Researcher: The target is a bacterial toxin of the PemK/MazF family, from a type II toxin-antitoxin system. Its site spans several strands, neighbouring loops and a bit of helix.

The target sequence is: MKRGEIYWYTFKAPDKRRPILVLTRNTIIPYLNTVTIAPITTRIRDIPSEVLLTTEDGMYETCVINFDNIQTVSQTKIGKIITRLSPERLDDIRKAISFALELDNNLW

The starting nanobody is: QVQLVESGGGLVQPGGSLRLSCAASGFLFGKYIMNWVRQPPGKGLEWVSGIDPDGSTTTYADSVEGRFTIIRDNDKKMVYLQMTSLKTEDTAVYYCARERFIPEDPDDPPFDVEGQGTQVTVSS

Structure prediction before any mutation:
């Protein structure tokens, strides 16, 4: 499991399985029981806290990563790998996270 | 765009055989679980069979197990339903269905694309 990989993840009932993007830095993942993730959805709102994914990214169809719903989940509930995002996509992810958490503002 | 087209239905006698075909287009066929569902006269939809993306796992409703075989050809983007030992209760419109990629709500139907269906009539 590495940062920037997309996996199937099953939430608790009644929720169904959904793809998730792993966000936790690689160096700590082997030492944690949990990882930080962003869920992927087909409900596209076209806002800066979303990153559009397509079949060119290795997804089944057009969808988005939703950085307004960052979560920490158990590593034991993470399923099969779907794809790994290319390095070119990681800058888009950084920008969307920074927007969602207002990291570019002088609030911190 | 995303399309499923069923064919191969017809009129057969009890004990007979038919092979249904489903041609898929407009999506990454080899990524999806594919299913057959049917609607008997005056009744709701009932699930018949499913096949995982690589064809390694097949599932069947109890009423058809041992008589029907689901097959896929990812190179040709085709799903088939080989039906044998047909019974009058197998009379229905048969639909090829794509399993939904991401169910967003608990009430989302399990299938998000279906064809127009093909009629199978089993009668003496």
């Amino acid at each position: 499991m590495k940062r920037g990989e997309i996996y199937w993840y099953t939430f608790k009932a009644p929720d169904k399985r959904r793809p998730i993007l792993v966000l936790t830095r690689n160096t700590i993942i082997p030492y944690l029981n949990t990882v930080t993730i962003a869920p992927i959805t087909t409900r596209i709102r076209d806002i800066p806290s979303e990153v559009l994914l397509t079949t060119e990214d290795g997804m089944y169809e057009t969808c988005v990563i939703n950085f307004d719903n960052i979560q920490t989940v158990s590593q034991t509930k993470i399923g099969k790998i779907i794809t790994r995002l290319s390095p070119e996509r990681l800058d888009d992810i950084r920008k969307a996270i920074s927007f969602a958490l207002e990291l570019d503002n002088n609030l911190w | 765009q995303v399309q499923l087209v069923e064919s191969g239905g017809g009129l057969v006698q009890p004990g007979g055989s038919l092979r249904l075909s489903c041609a898929a287009s407009g999506f990454l066929f080899g990524k999806y679980i594919m299913n057959w569902v049917r609607q008997p006269p005056g009744k709701g939809l009932e699930w018949v069979s499913g096949i995982d993306p690589d064809g390694s796992t097949t599932t069947y409703a109890d009423s058809v197990e041992g008589r029907f075989t689901i097959i896929r050809d990812n190179d040709k983007k085709m799903v088939y339903l080989q039906m044998t030992s047909l019974k009058t209760e197998d009379t229905a419109v048969y639909y090829c269905a794509r399993e939904r990629f991401i169910p967003e709500d608990p009430d989302d139907p399990p299938f998000d694309v279906e064809g127009q269906g093909t009629q199978v009539t089993v009668s003496s």

How do they meet?

Modeller: Everything here about binding is estimated from computed structures, with no experimental test. Numbering runs sequentially along each chain, without an antibody scheme. The binder's CDR1 loop rests against target Tyr60, while CDR3 reaches from target Trp8 and Glu61 across Pro19 to Arg18 and Arg43.

Researcher: With that as the template, what does proline in place of binder Glu104 do?

Modeller: The mutant ranks far worse. Glutamate forms a salt bridge with target Arg18, hydrogen bonds to Thr41 and Thr42, including the latter's backbone, and lies against Arg43. Proline cannot supply those polar bonds and restricts the loop, either of which may explain why no reliable pose emerges.

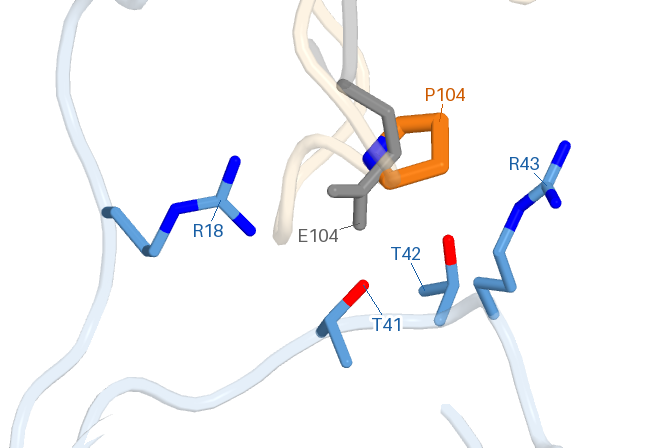
Proline (orange) in place of binder Glu104 (gray), with target Arg18, Thr41, Thr42 and Arg43 in blue. In every panel, a dashed line is a polar contact in that particular model; the text counts only contacts that most of the models share.

Researcher: And isoleucine in place of binder Pro103?

Modeller: That ranks better and becomes the template. Both side chains lean on target Lys16, and binder Asp105 loses its salt bridge to target Arg43, so the contacts don't explain the gain. Isoleucine may suit lysine's hydrocarbon stem, or free the backbone.

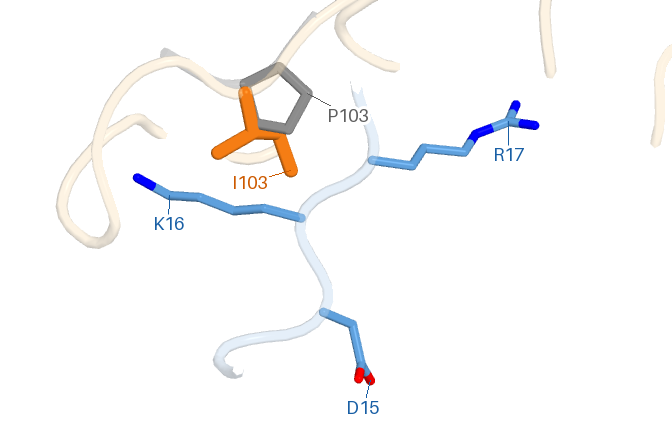
Isoleucine in place of binder Pro103, near target Asp15, Lys16 and Arg17.

Researcher: What about phenylalanine in place of Tyr32, in CDR1?

Modeller: It is predicted to be harmful. The ring still meets target Tyr60, but removing the hydroxyl removes a hydrogen bond to target Glu61, the likely cost. Binder Ile103 also loses touch with target Lys16.

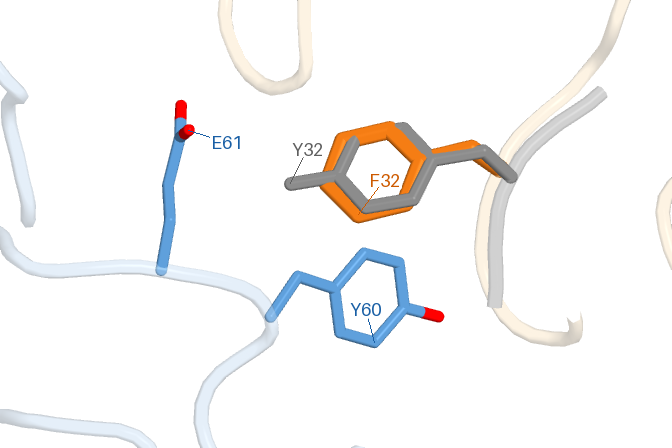
Phenylalanine in place of binder Tyr32, with target Tyr60 and Glu61.

Researcher: Next door, phenylalanine in place of binder Lys31?

Modeller: This mutant ranks worse. Either residue rests against target Tyr60, so the aromatic ring finds no new partner, and the contacts leave the decline unexplained.

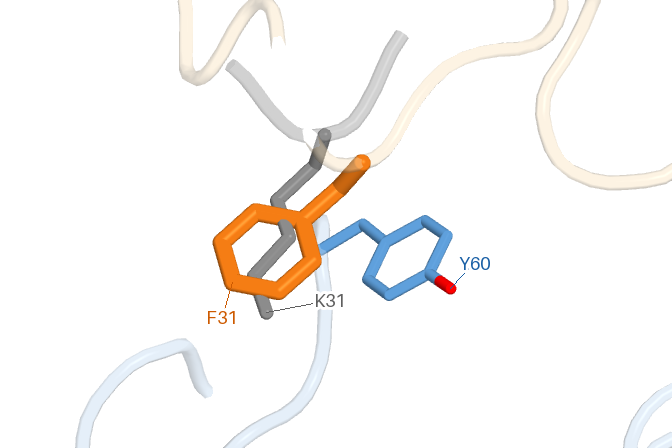
Phenylalanine in place of binder Lys31, beside target Tyr60.

Researcher: In CDR3, how does glycine in place of Phe101 fare, together with asparagine in place of Ile103?

Modeller: Far worse than the template. Phe101 nestles among target Trp8, Pro19, Met59, Tyr60 and Glu61, while Ile103 touches target Lys16. Both swaps remove hydrophobic surface, and the mutant cannot be placed with confidence. Their separate effects are unknown.

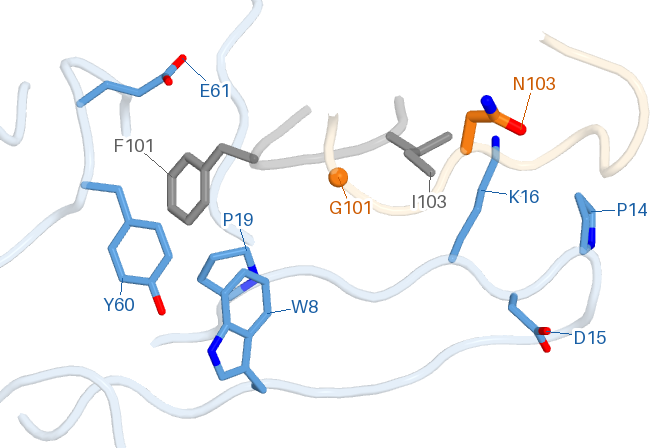
Glycine in place of binder Phe101 and asparagine in place of Ile103, overlaid on the template's pose near target Trp8, Lys16, Pro19 and Tyr60.

Researcher: Suppose the binder has tyrosine in place of Phe101 and tryptophan in place of Asp105?

Modeller: The pair ranks far worse, with no dependable pose. Tyrosine brings a hydroxyl to the largely nonpolar patch around target Trp8 and Pro19. Tryptophan replaces a small acid that only grazes target Arg43. Either could be responsible.

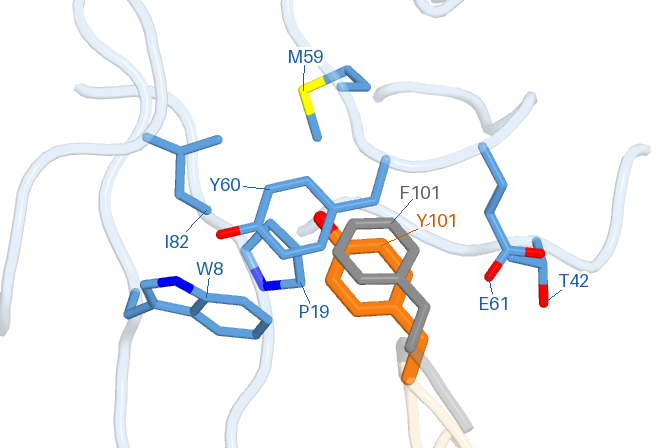
Tyrosine in place of binder Phe101, among target Trp8, Pro19, Met59 and Tyr60.

Researcher: And leucine in place of binder Phe101, with aspartate in place of Glu104?

Modeller: Together they are predicted to be very harmful, and the binder's position becomes uncertain. Leucine stays hydrophobic but lacks the flat ring, while aspartate keeps the charge with less reach toward target Arg18 and the threonines. Shape may therefore matter, though this mutant cannot say at which position.

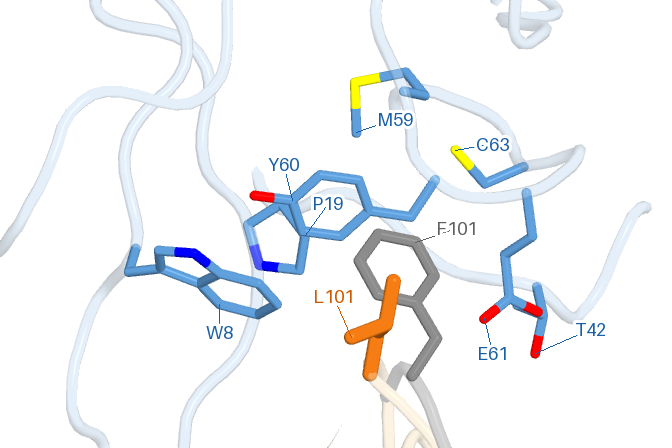
Leucine in place of binder Phe101, with target Trp8, Pro19, Met59 and Tyr60.

Researcher: What does methionine in place of binder Phe101 do alone?

Modeller: It ranks far worse and gives no trustworthy pose. This isolates position 101, and suggests that a flexible hydrophobic chain cannot reproduce the rigid ring's fit against target Trp8, Pro19 and Tyr60.

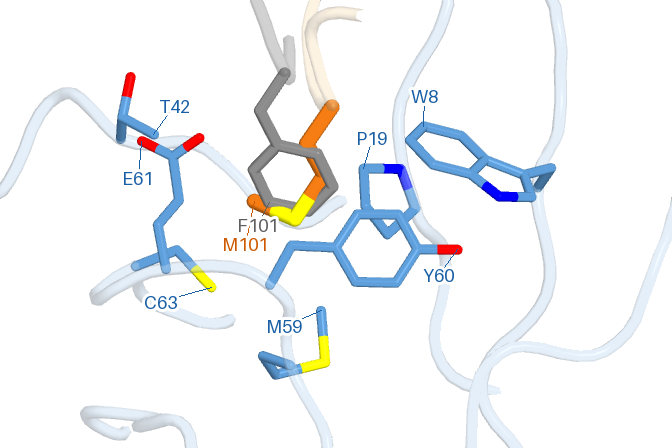
Methionine in place of binder Phe101, near target Trp8, Pro19, Met59 and Tyr60.

Researcher: How about glutamine in place of binder Ile102?

Modeller: That swap is predicted to be very harmful. Isoleucine fits against target Arg18, Pro19, Ile40, Thr41 and Thr42, whereas the mutant has no convincing placement. Burying a polar amide against these strands is probably costly.

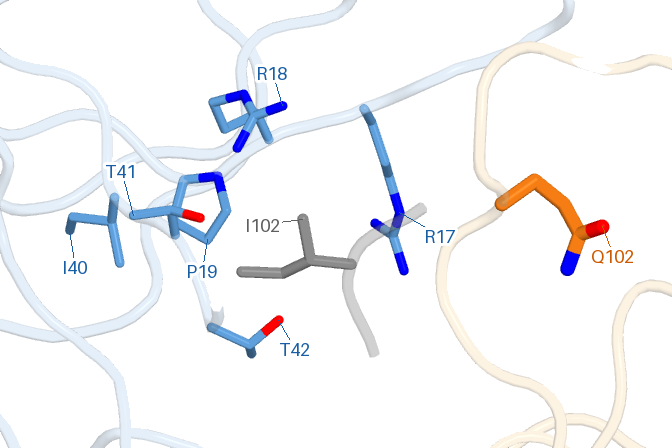
Glutamine in place of binder Ile102, overlaid on the template's pose beside target Arg18, Pro19, Ile40 and Thr41.

Researcher: And lysine in place of binder Phe101?

Modeller: The mutant ranks far worse. Although target Glu61 offers an opposite charge nearby, no reliable arrangement appears. Lysine presumably sacrifices the ring's packing while bringing a charge into mostly nonpolar surroundings.

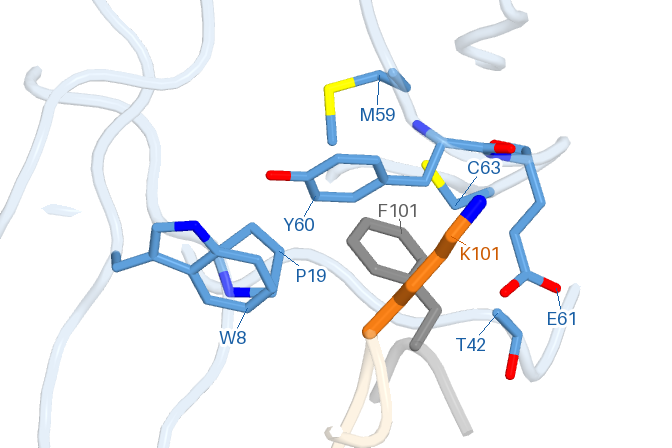
Lysine in place of binder Phe101, with target Trp8, Pro19, Tyr60 and Glu61.

Researcher: What of tryptophan in place of binder Phe101, plus tyrosine in place of Glu104?

Modeller: This combination also ranks far worse, leaving the pose unresolved. Tryptophan may be too large for phenylalanine's niche, and tyrosine cannot form glutamate's salt bridge to target Arg18. Neither swap can be blamed individually.

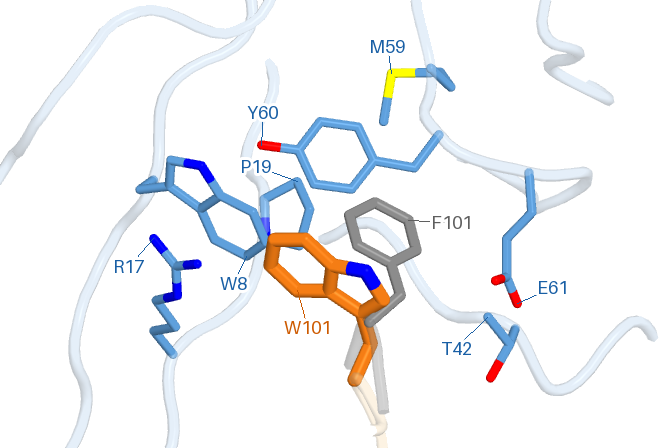
Tryptophan in place of binder Phe101, overlaid on the template's pose among target Trp8, Pro19, Met59 and Tyr60.

Researcher: Further along CDR3, glutamate in place of Asp108?

Modeller: It is predicted to be helpful and joins the template. Aspartate only brushes target Arg43, and glutamate makes no persistent target contact in this mutant. A longer acid might reach that arginine more easily, but these contacts don't establish it.

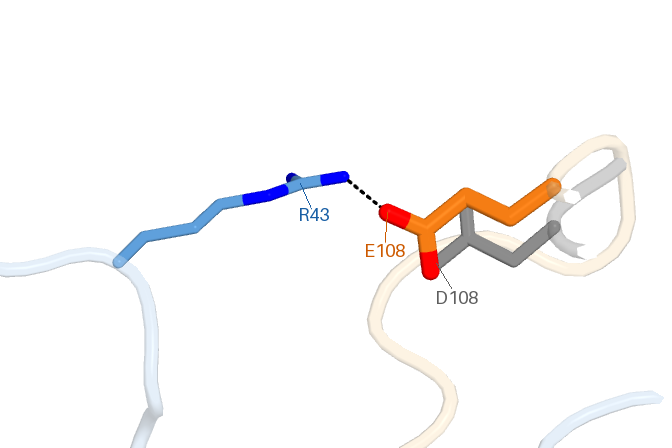
Glutamate in place of binder Asp108, with target Arg43.

Researcher: Then aspartate in place of binder Gly30, along with aspartate in place of Pro109?

Modeller: The mutant ranks better, so both swaps carry forward. Neither position holds a stable contact with the target, before or after. Added negative charge or altered loop shape could contribute, but the cause and each swap's share are unclear.

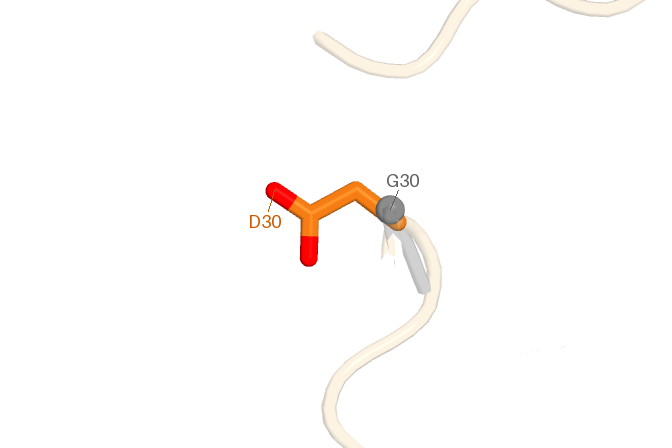
Aspartate in place of binder Gly30, with no target residue near enough to show.

Researcher: On this template, what does phenylalanine in place of binder Tyr32 do?

Modeller: It ranks worse again. Packing against target Tyr60 survives and the hydrogen bond to Glu61 disappears. The same loss in both backgrounds strengthens the case for the hydroxyl.

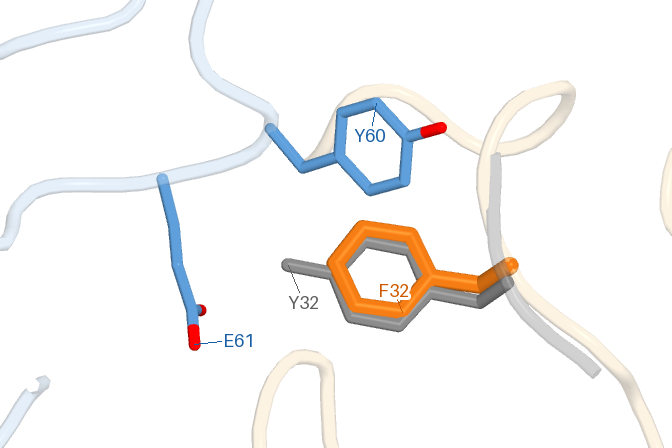
Phenylalanine in place of binder Tyr32, beside target Tyr60 and Glu61.

Researcher: And aspartate in place of binder Glu104, by itself?

Modeller: That is predicted to be very harmful. Aspartate retains the salt bridge to target Arg18, the hydrogen bond to Thr41 and contact with Arg43. It loses the hydrogen bonds to Thr42 and the packing against Thr41. Glutamate's extra methylene apparently lets it reach all these partners at once.

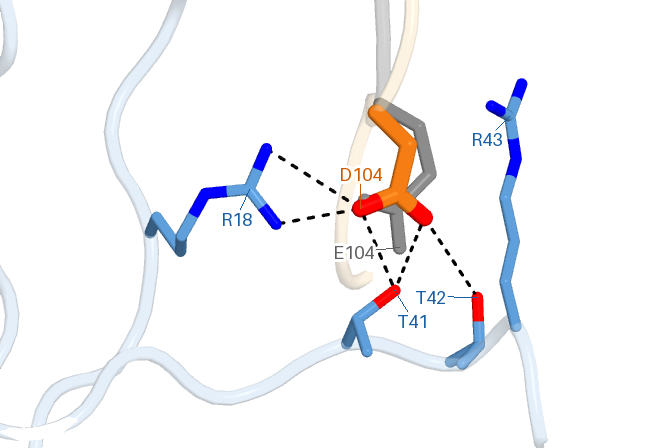
Aspartate in place of binder Glu104, with target Arg18, Thr41, Thr42 and Arg43.

Researcher: What happens with alanine in place of binder Ile102?

Modeller: It ranks far worse. Alanine touches target Pro19 and Thr41 but no longer Arg18, Ile40 or Thr42, and the binder shifts. Its Glu104 trades the salt bridge with target Arg18 for a backbone hydrogen bond and gains a hydrogen bond to target Asn66. Binder Leu28 and Ile103 part from target Thr55 and Lys16, respectively. Isoleucine's nonpolar bulk seems to seat the whole interface.

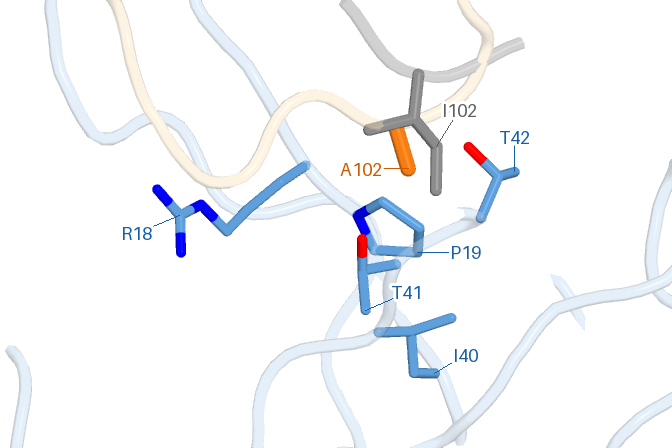
Alanine in place of binder Ile102, near target Arg18, Pro19, Ile40, Thr41 and Thr42.

Researcher: Which design is best overall?

Modeller: The one with isoleucine in place of Pro103, glutamate in place of Asp108, and aspartate in place of both Gly30 and Pro109. Its sequence is: QVQLVESGGGLVQPGGSLRLSCAASGFLFDKYIMNWVRQPPGKGLEWVSGIDPDGSTTTYADSVEGRFTIIRDNDKKMVYLQMTSLKTEDTAVYYCARERFIIEDPDEDPFDVEGQGTQVTVSS

It ranks far better than the start, with moderate confidence in the predicted interface. In this model, binder Asp105 and Glu108 both form salt bridges with target Arg43, and binder Pro106 touches target Pro14.

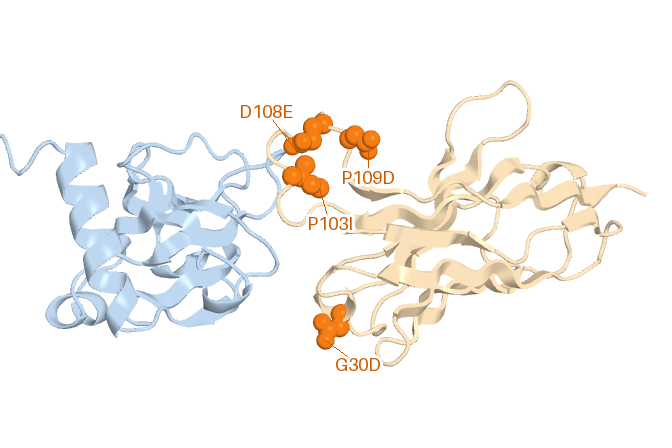
The final complex, with the target pale blue, the binder pale orange and side chains that differ from the start as orange spheres.

Researcher: So what does this target want from a binder?

Modeller: The predictions favor a CDR3 core of phenylalanine at 101 for the target's Trp8, Pro19 and Tyr60 patch, bulky nonpolar isoleucine at 102 against the strands, and glutamate at 104 to reach target Arg18, Thr41 and Thr42. In CDR1, they favor tyrosine at 32, bonding to target Glu61, and lysine over phenylalanine at 31. Gains come from isoleucine at 103, glutamate at 108, and the aspartates at 30 and 109 taken together. They argue against replacing the ring at 101, making 102 small or polar, shortening or removing the acid at 104, and dropping the hydroxyl at 32.